# Binder design review: a Sphingobacteriaceae thioesterase

The target is a thioesterase from Sphingobacteriaceae.

Target sequence: MEYIKKYTAKEEHINLQGNIDGLYVPYYLADCRQSFIHDVLKFDIEEEARNGIGMVLSKYNIDIFRTLKGGSKFSVSCTVSIDRNTPTLLYFKQAVTLRGKLTTRGLFSWTCRPTNGGRSFLPPSLSKQLDRLY

Starting minibinder: GDATVTFTLRVPRARRKELSAAFWEIAASTAGGALRSVEVEFDLSDDSGDPDVLVEATFRATQAERYAPEIAERLERRFGSPVRLRR

All structures and outcomes here are computed, so every statement about binding is a prediction rather than a measurement.

## Helix 1 and strand 2

The first variant, W24D with V40Y, is predicted to be severely damaging. In the parent, here the starting design, Trp24 of helix 1 lies against target Gly22, Leu23, Pro26, Ile62 and Ile64 and hydrogen-bonds to the Gly22 backbone. Val40 of strand 2 pairs with target Tyr60. The variant cannot be placed reliably on the target, though a charge in a nonpolar patch and a bulkier strand residue are both plausible liabilities.

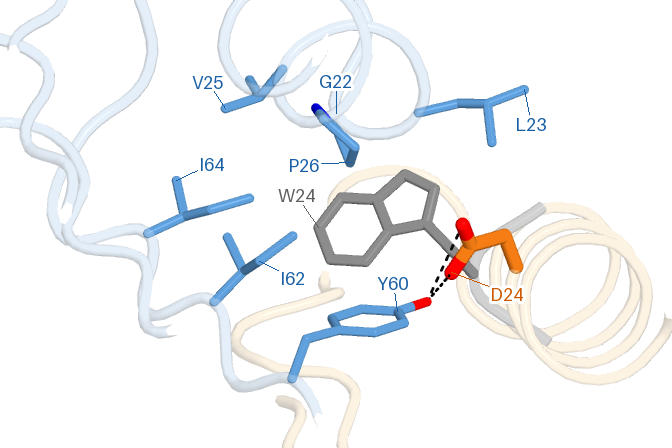
W24D near target Gly22, Leu23, Pro26, Ile62 and Ile64, with the old side chain gray, the new one orange and target residues blue. Dashes in these pictures mark polar contacts in a single prediction; the text counts only contacts that most of the models share.

S20T with E39V leaves predicted binding about the same. In helix 1, Thr20 trades a hydrogen bond with target Tyr60 for packing against it. On strand 2, Val39 gives up a salt bridge with target Lys59 and rests against Asn61, so that charge pair appears dispensable.

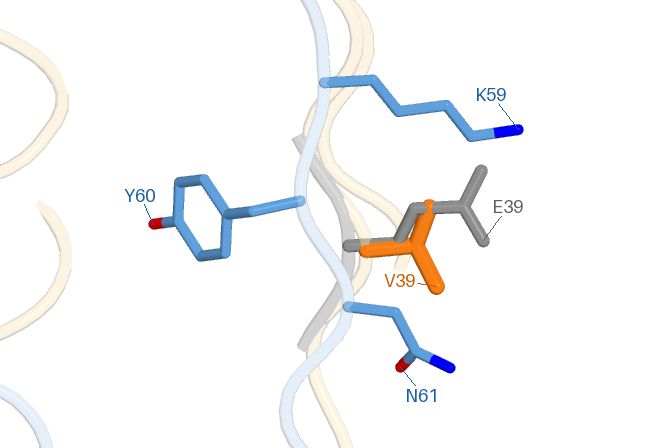
E39V beside target Lys59, Tyr60 and Asn61.

R16I with L44F is expected to give a much weaker binder. Helix residue Arg16 only grazes target Val56, and isoleucine makes no lasting contact. In the loop after strand 2, Leu44 nestles against target Val56 and Ser58 and makes a backbone hydrogen bond to Arg113. Phenylalanine keeps none of this, perhaps because its rigid ring fits poorly.

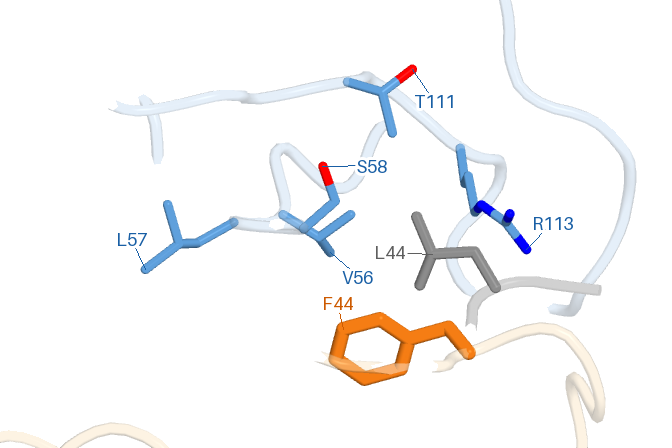
L44F near target Val56, Leu57, Ser58, Thr111 and Arg113.

Combining S37P and E41H is predicted to diminish binding sharply. Ser37 on strand 2 hydrogen-bonds to target Asn61, Asp63 and the Ile62 backbone. Proline has no hydroxyl, suits strands poorly and loses these bonds. Farther along, His41 only brushes target Lys59, which Glu41 lies firmly against.

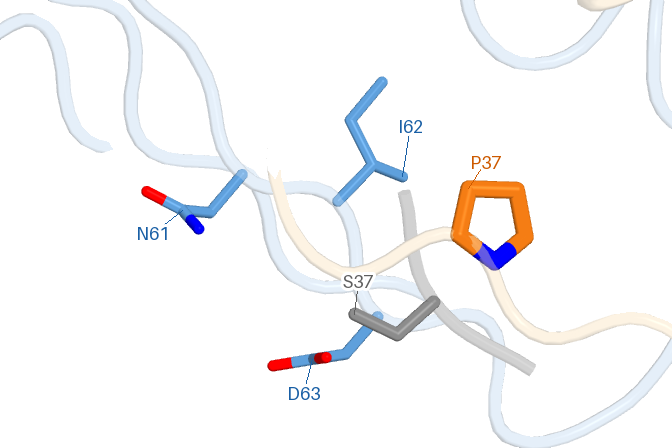
S37P opposite target Asn61, Ile62 and Asp63.

The variant with S20L and S37D is a poorer predicted binder. Leu20 keeps the hydrogen bond with target Tyr60 and adds packing against it and Leu57. Asp37 retains only the bond to target Asn61 and brings a negative charge close to Asp63. Repulsion is a likely cost, though the loop after strand 2 also loses contacts.

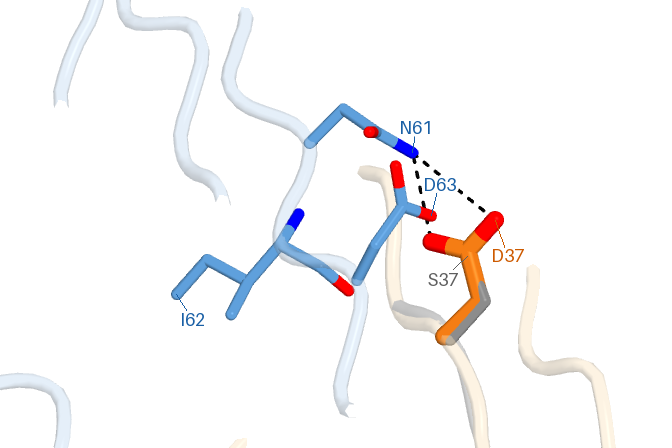
S37D opposite target Asn61, Ile62 and Asp63.

W24I with F42S is predicted to be highly damaging. Ile24 meets target Pro26 and Tyr60 but neither covers tryptophan's broad patch nor bonds to Gly22. Ser42 preserves the backbone pairing of Phe42 with target Ser58, while binder Ser37 loses its hydrogen bonds. Removing both aromatic rings may unsettle the way helix and strand sit together.

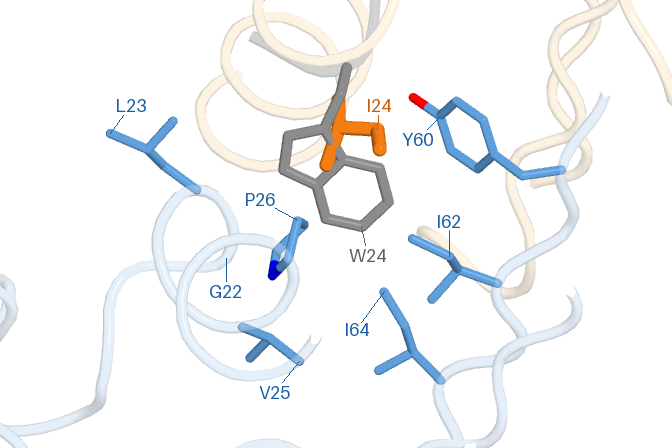
W24I near target Gly22, Leu23, Pro26, Tyr60, Ile62 and Ile64.

## The loop and the helix flanks

R16D with D46Y is expected to make a far weaker binder. Loop residue Asp46 has a backbone hydrogen bond to target Arg113, whereas neither new residue holds a target contact. Binder Trp24 also leaves target Gly22 and bonds to Tyr60, suggesting that the helix shifts.

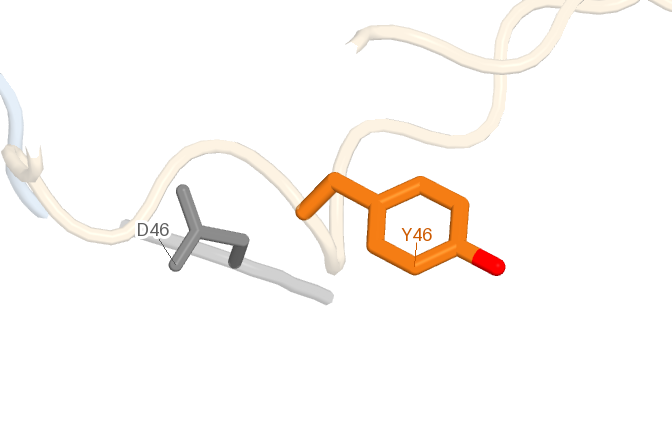
D46Y, with no target residue close enough to be drawn.

A28V with S29Y is predicted to be tolerated, with no clear gain or loss. In helix 1, Val28 turns a glancing contact with target Gly22 into a closer one. Tyr29 loses serine's slight touch on target Leu23 and probably lies outside the interface.

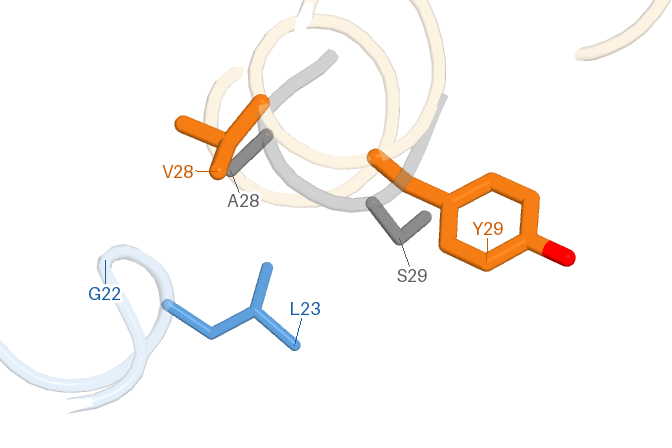
A28V and S29Y near target Gly22 and Leu23.

The loop changes L44M and D46K are predicted to diminish binding. Flexible Met44 keeps leucine's contacts and adds packing against target Arg113. Lys46 loses the bond to that arginine, and binder Asp47 loses its backbone pairing with target Gly118. A positive charge near Arg113 may be unfavorable, but neither change is tested alone.

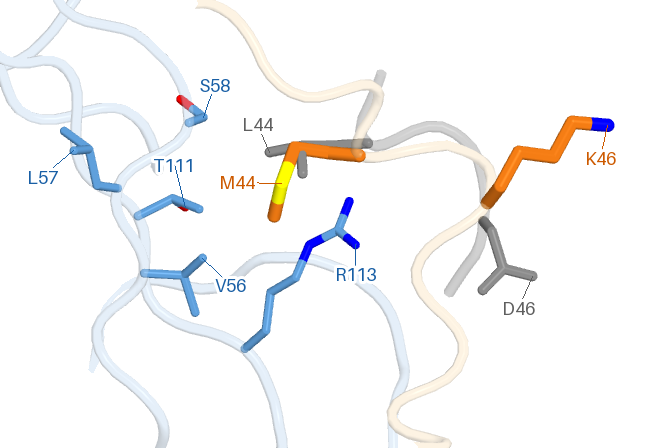
L44M and D46K with target Val56, Leu57, Ser58, Thr111 and Arg113.

## Around target Tyr60

S20A with E39S is predicted to be advantageous, and this variant becomes the parent. Ala20 keeps the backbone hydrogen bond with target Tyr60 and now packs against it, as suits a small, helix-favoring residue beside a ring. Ser39 exchanges the salt bridge to target Lys59 for contact with Asn61. The gain comes even though binder Trp24 loses contact with target Leu23 and the hydrogen bonds of binder Asp46 and Asp47 disappear.

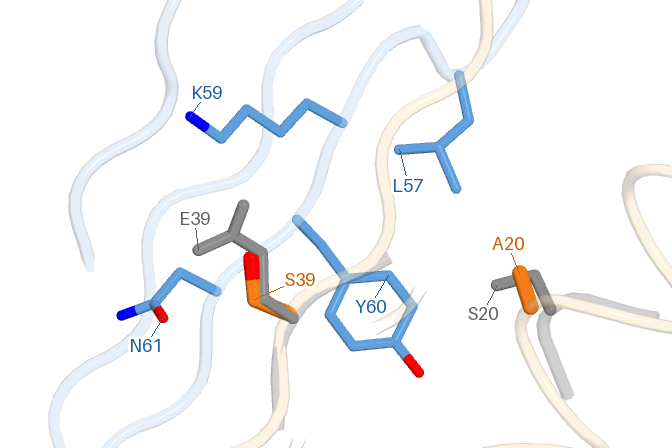
E39S and S20A beside target Leu57, Lys59, Tyr60 and Asn61.

L35M with V38L is predicted to boost binding further, and both changes are carried into a new parent. Met35, just before strand 2, touches target Ile64 more lightly than leucine does. Leu38 keeps valine's packing against target Tyr60 and backbone pairing with Ile62, and its extra length may fill the space better. Binder Trp24 regains target Leu23 while easing off Gly22, and Ser39 gains a hydrogen bond to the Tyr60 backbone.

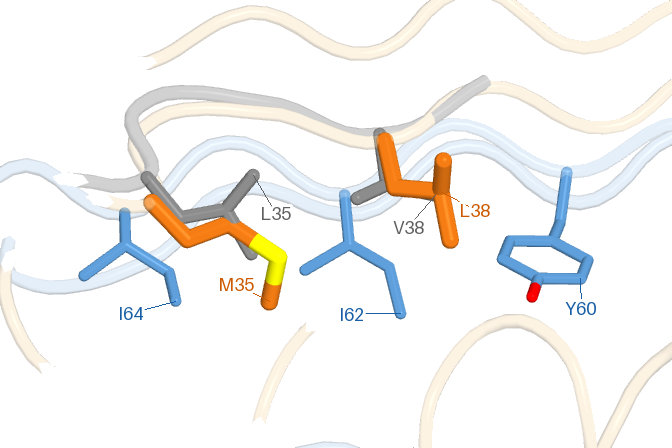
V38L and L35M near target Tyr60, Ile62 and Ile64.

L38V with F59I gives a much poorer predicted binder. Val38 still pairs with target Ile62 but no longer packs against Tyr60, and binder Ser37 and Ser39 lose their bonds to the target backbone. Binder position 59, on strand 3, has no lasting target contact either way, so any effect there probably acts through the binder's fold.

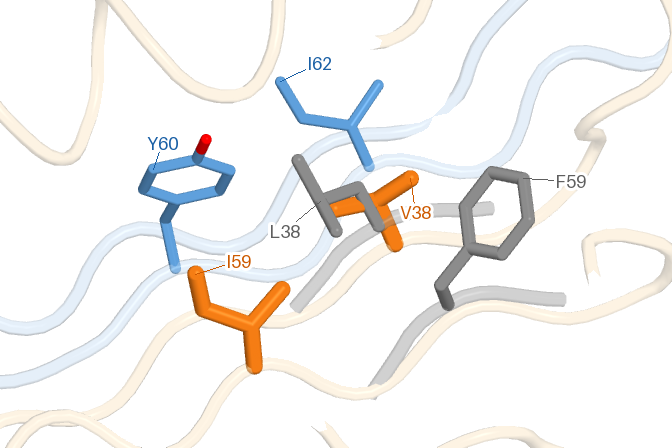
L38V and F59I, shown with target Tyr60 and Ile62.

E25M with L38Y is predicted to be strongly damaging. In helix 1, Met25 lies against target Leu23 just as glutamate does. Tyr38 adds packing against target Ile62 and a backbone bond to Asn61, but the flanking Ser37 and Ser39 lose hydrogen bonds. The ring may be crowding the strand pairing.

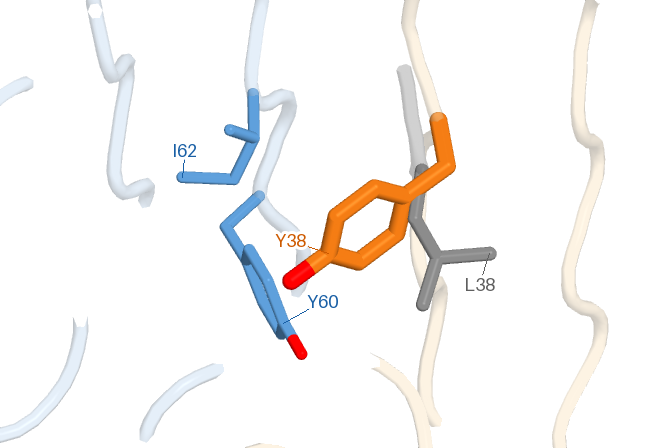
L38Y beside target Tyr60 and Ile62.

Predicted binding is essentially unchanged by S39E with E41S, and the parent stays. Glu39 loses serine's bond to the target Tyr60 backbone but touches both Lys59 and Asn61. Ser41 still meets target Lys59. These strand positions appear to accept different polar side chains.

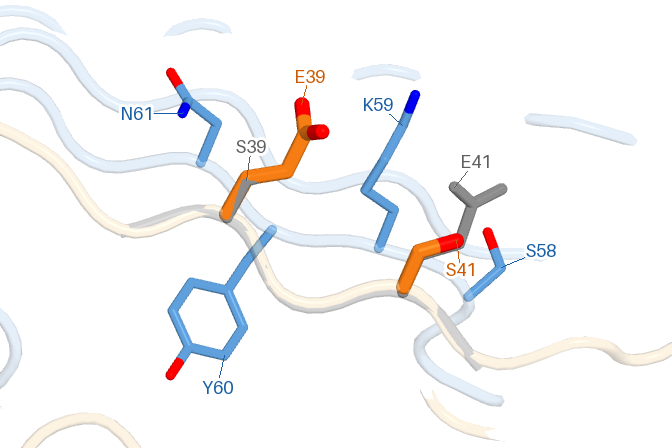
S39E and E41S opposite target Ser58, Lys59, Tyr60 and Asn61.

With E25G and L38V, the design is expected to be a weaker binder. Gly25 nearly loses contact with target Leu23, and glycine tends to destabilize helices. Val38 keeps leucine's contacts this time, but binder Ser39 again loses its bond to the target Tyr60 backbone. Either change could be responsible.

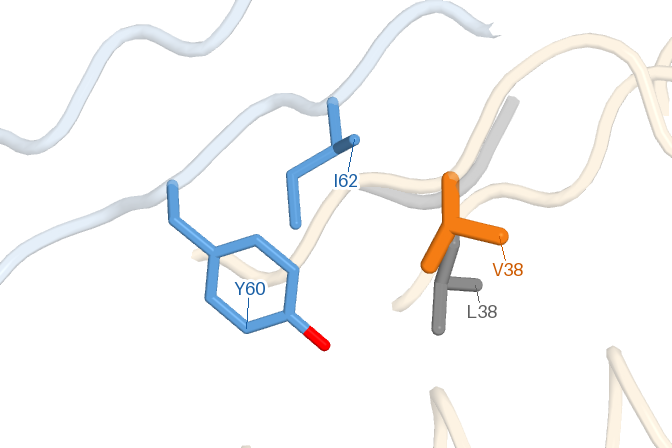
L38V beside target Tyr60 and Ile62.

L38W with S39Q is predicted to diminish binding greatly. Trp38 retains leucine's contacts with target Tyr60 and Ile62. Gln39 touches target Lys59 and Asn61 without serine's hydrogen bond, and binder Ser37 loses its bond to the Ile62 backbone. Since the similarly sized glutamate is accepted at 39, tryptophan's bulk is the likelier problem.

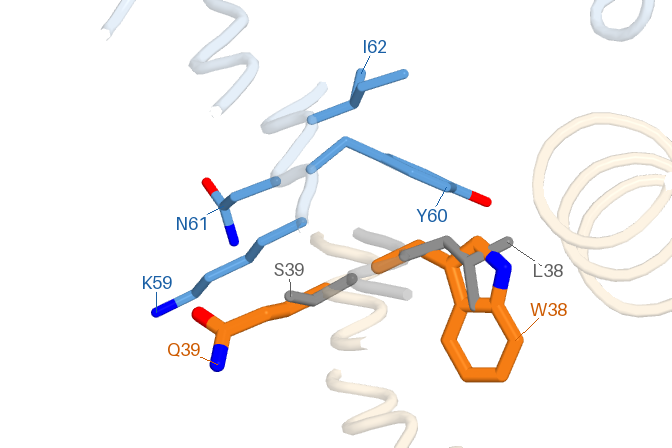
L38W and S39Q opposite target Lys59, Tyr60, Asn61 and Ile62.

## Across the helix and strand

The variant with A28M and E41A is a poorer predicted binder. Met28 reaches target Gly22 and Leu23 more fully than alanine, and Ala41 keeps contact with Lys59. However, binder Ala20 and Leu38 both stop packing against target Tyr60. The long methionine may nudge the helix out of place.

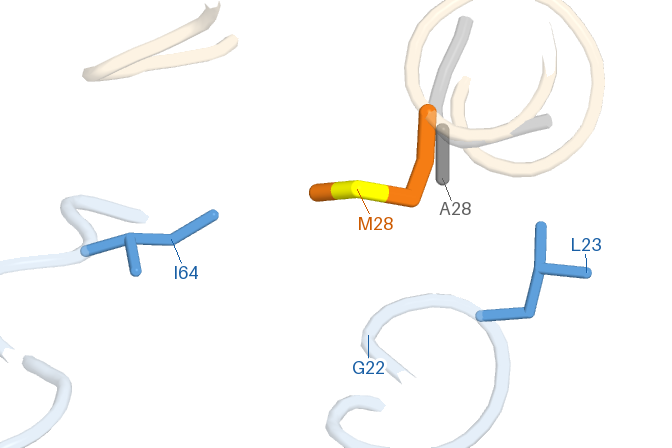
A28M near target Gly22, Leu23 and Ile64.

L38F with V40I is expected to produce a far weaker binder. Phe38 packs against target Ile62 as well as Tyr60, while Ile40 keeps its backbone pairing with Tyr60 but loses the packing. Binder Ala20 loses its hydrogen bond with Tyr60, and Trp24 moves from target Leu23 toward Val25. Enlarging both strand residues probably overfills this space.

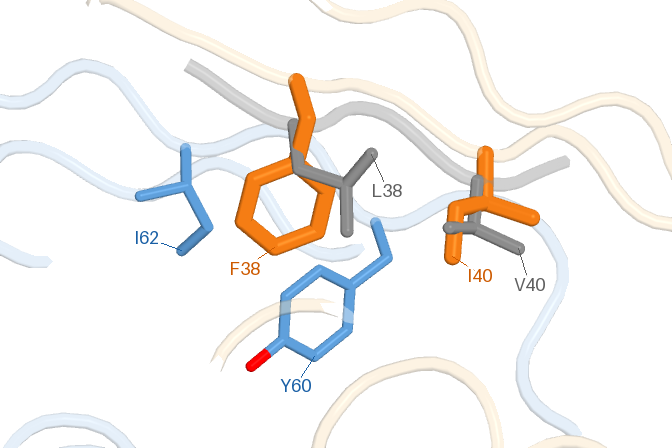
L38F and V40I beside target Tyr60 and Ile62.

R16Q with R36F is predicted to be damaging. Gln16 loses arginine's faint contact with target Val56, and Phe36 keeps the backbone pairing of strand 2 with target Ile64. Binder Ala20 and Leu38 stop packing against target Tyr60, and Ser37 loses its bond to the Ile62 backbone. The contacts at the changed positions do not explain these losses.

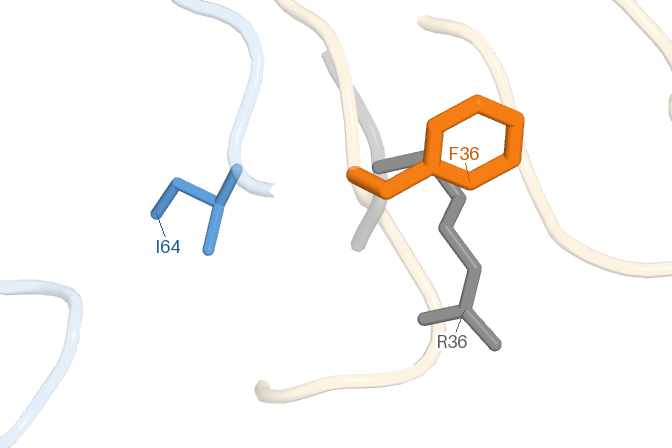
R36F beside target Ile64.

## The resulting complex

The best design carries S20A, L35M, V38L and E39S. It is expected to be a much stronger binder than the starting design, and its interface is modeled with confidence.

Final sequence: GDATVTFTLRVPRARRKELAAAFWEIAASTAGGAMRSLSVEFDLSDDSGDPDVLVEATFRATQAERYAPEIAERLERRFGSPVRLRR

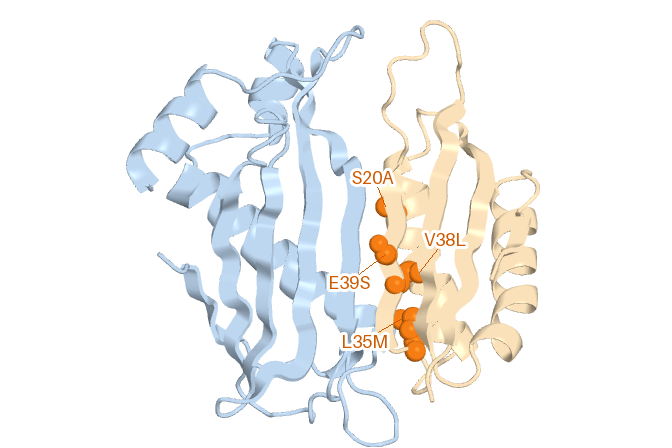
The whole final complex, with the target pale blue, the binder pale orange and side chains that differ from the start as orange spheres.

## What this target wants

The predictions favor a binder strand whose backbone pairs with target Ser58, Tyr60, Ile62 and Ile64, alongside a helix that covers the nonpolar patch near Leu23 and Pro26. Because every variant makes paired changes, individual preferences remain inferences.

On the binder, the favored arrangement is a broad tryptophan at 24, with Ala20, Leu38 and Val40 fitted around target Tyr60. Position 37 suits a small, neutral hydrogen-bonding residue such as serine, facing target Asn61 and Asp63. Phe42 and Leu44 hold the far end of the interface at target Val56 through Ser58, with Leu44 also bonding to Arg113. Positions 29, 39 and 41 look more permissive, and a salt bridge to target Lys59 appears unnecessary.

The predictions disfavor variants that replace binder Trp24, put aromatic rings at 38 or 44, enlarge 40, or place proline or aspartate at 37. Variants that replace binder Arg16 or Asp46 also fare worse, although these residues hardly contact the target in the final model. Added bulk often gains local contacts while predicted binding falls, so the models favor side chains that fit without disturbing the strand's hydrogen bonds or the packing around target Tyr60.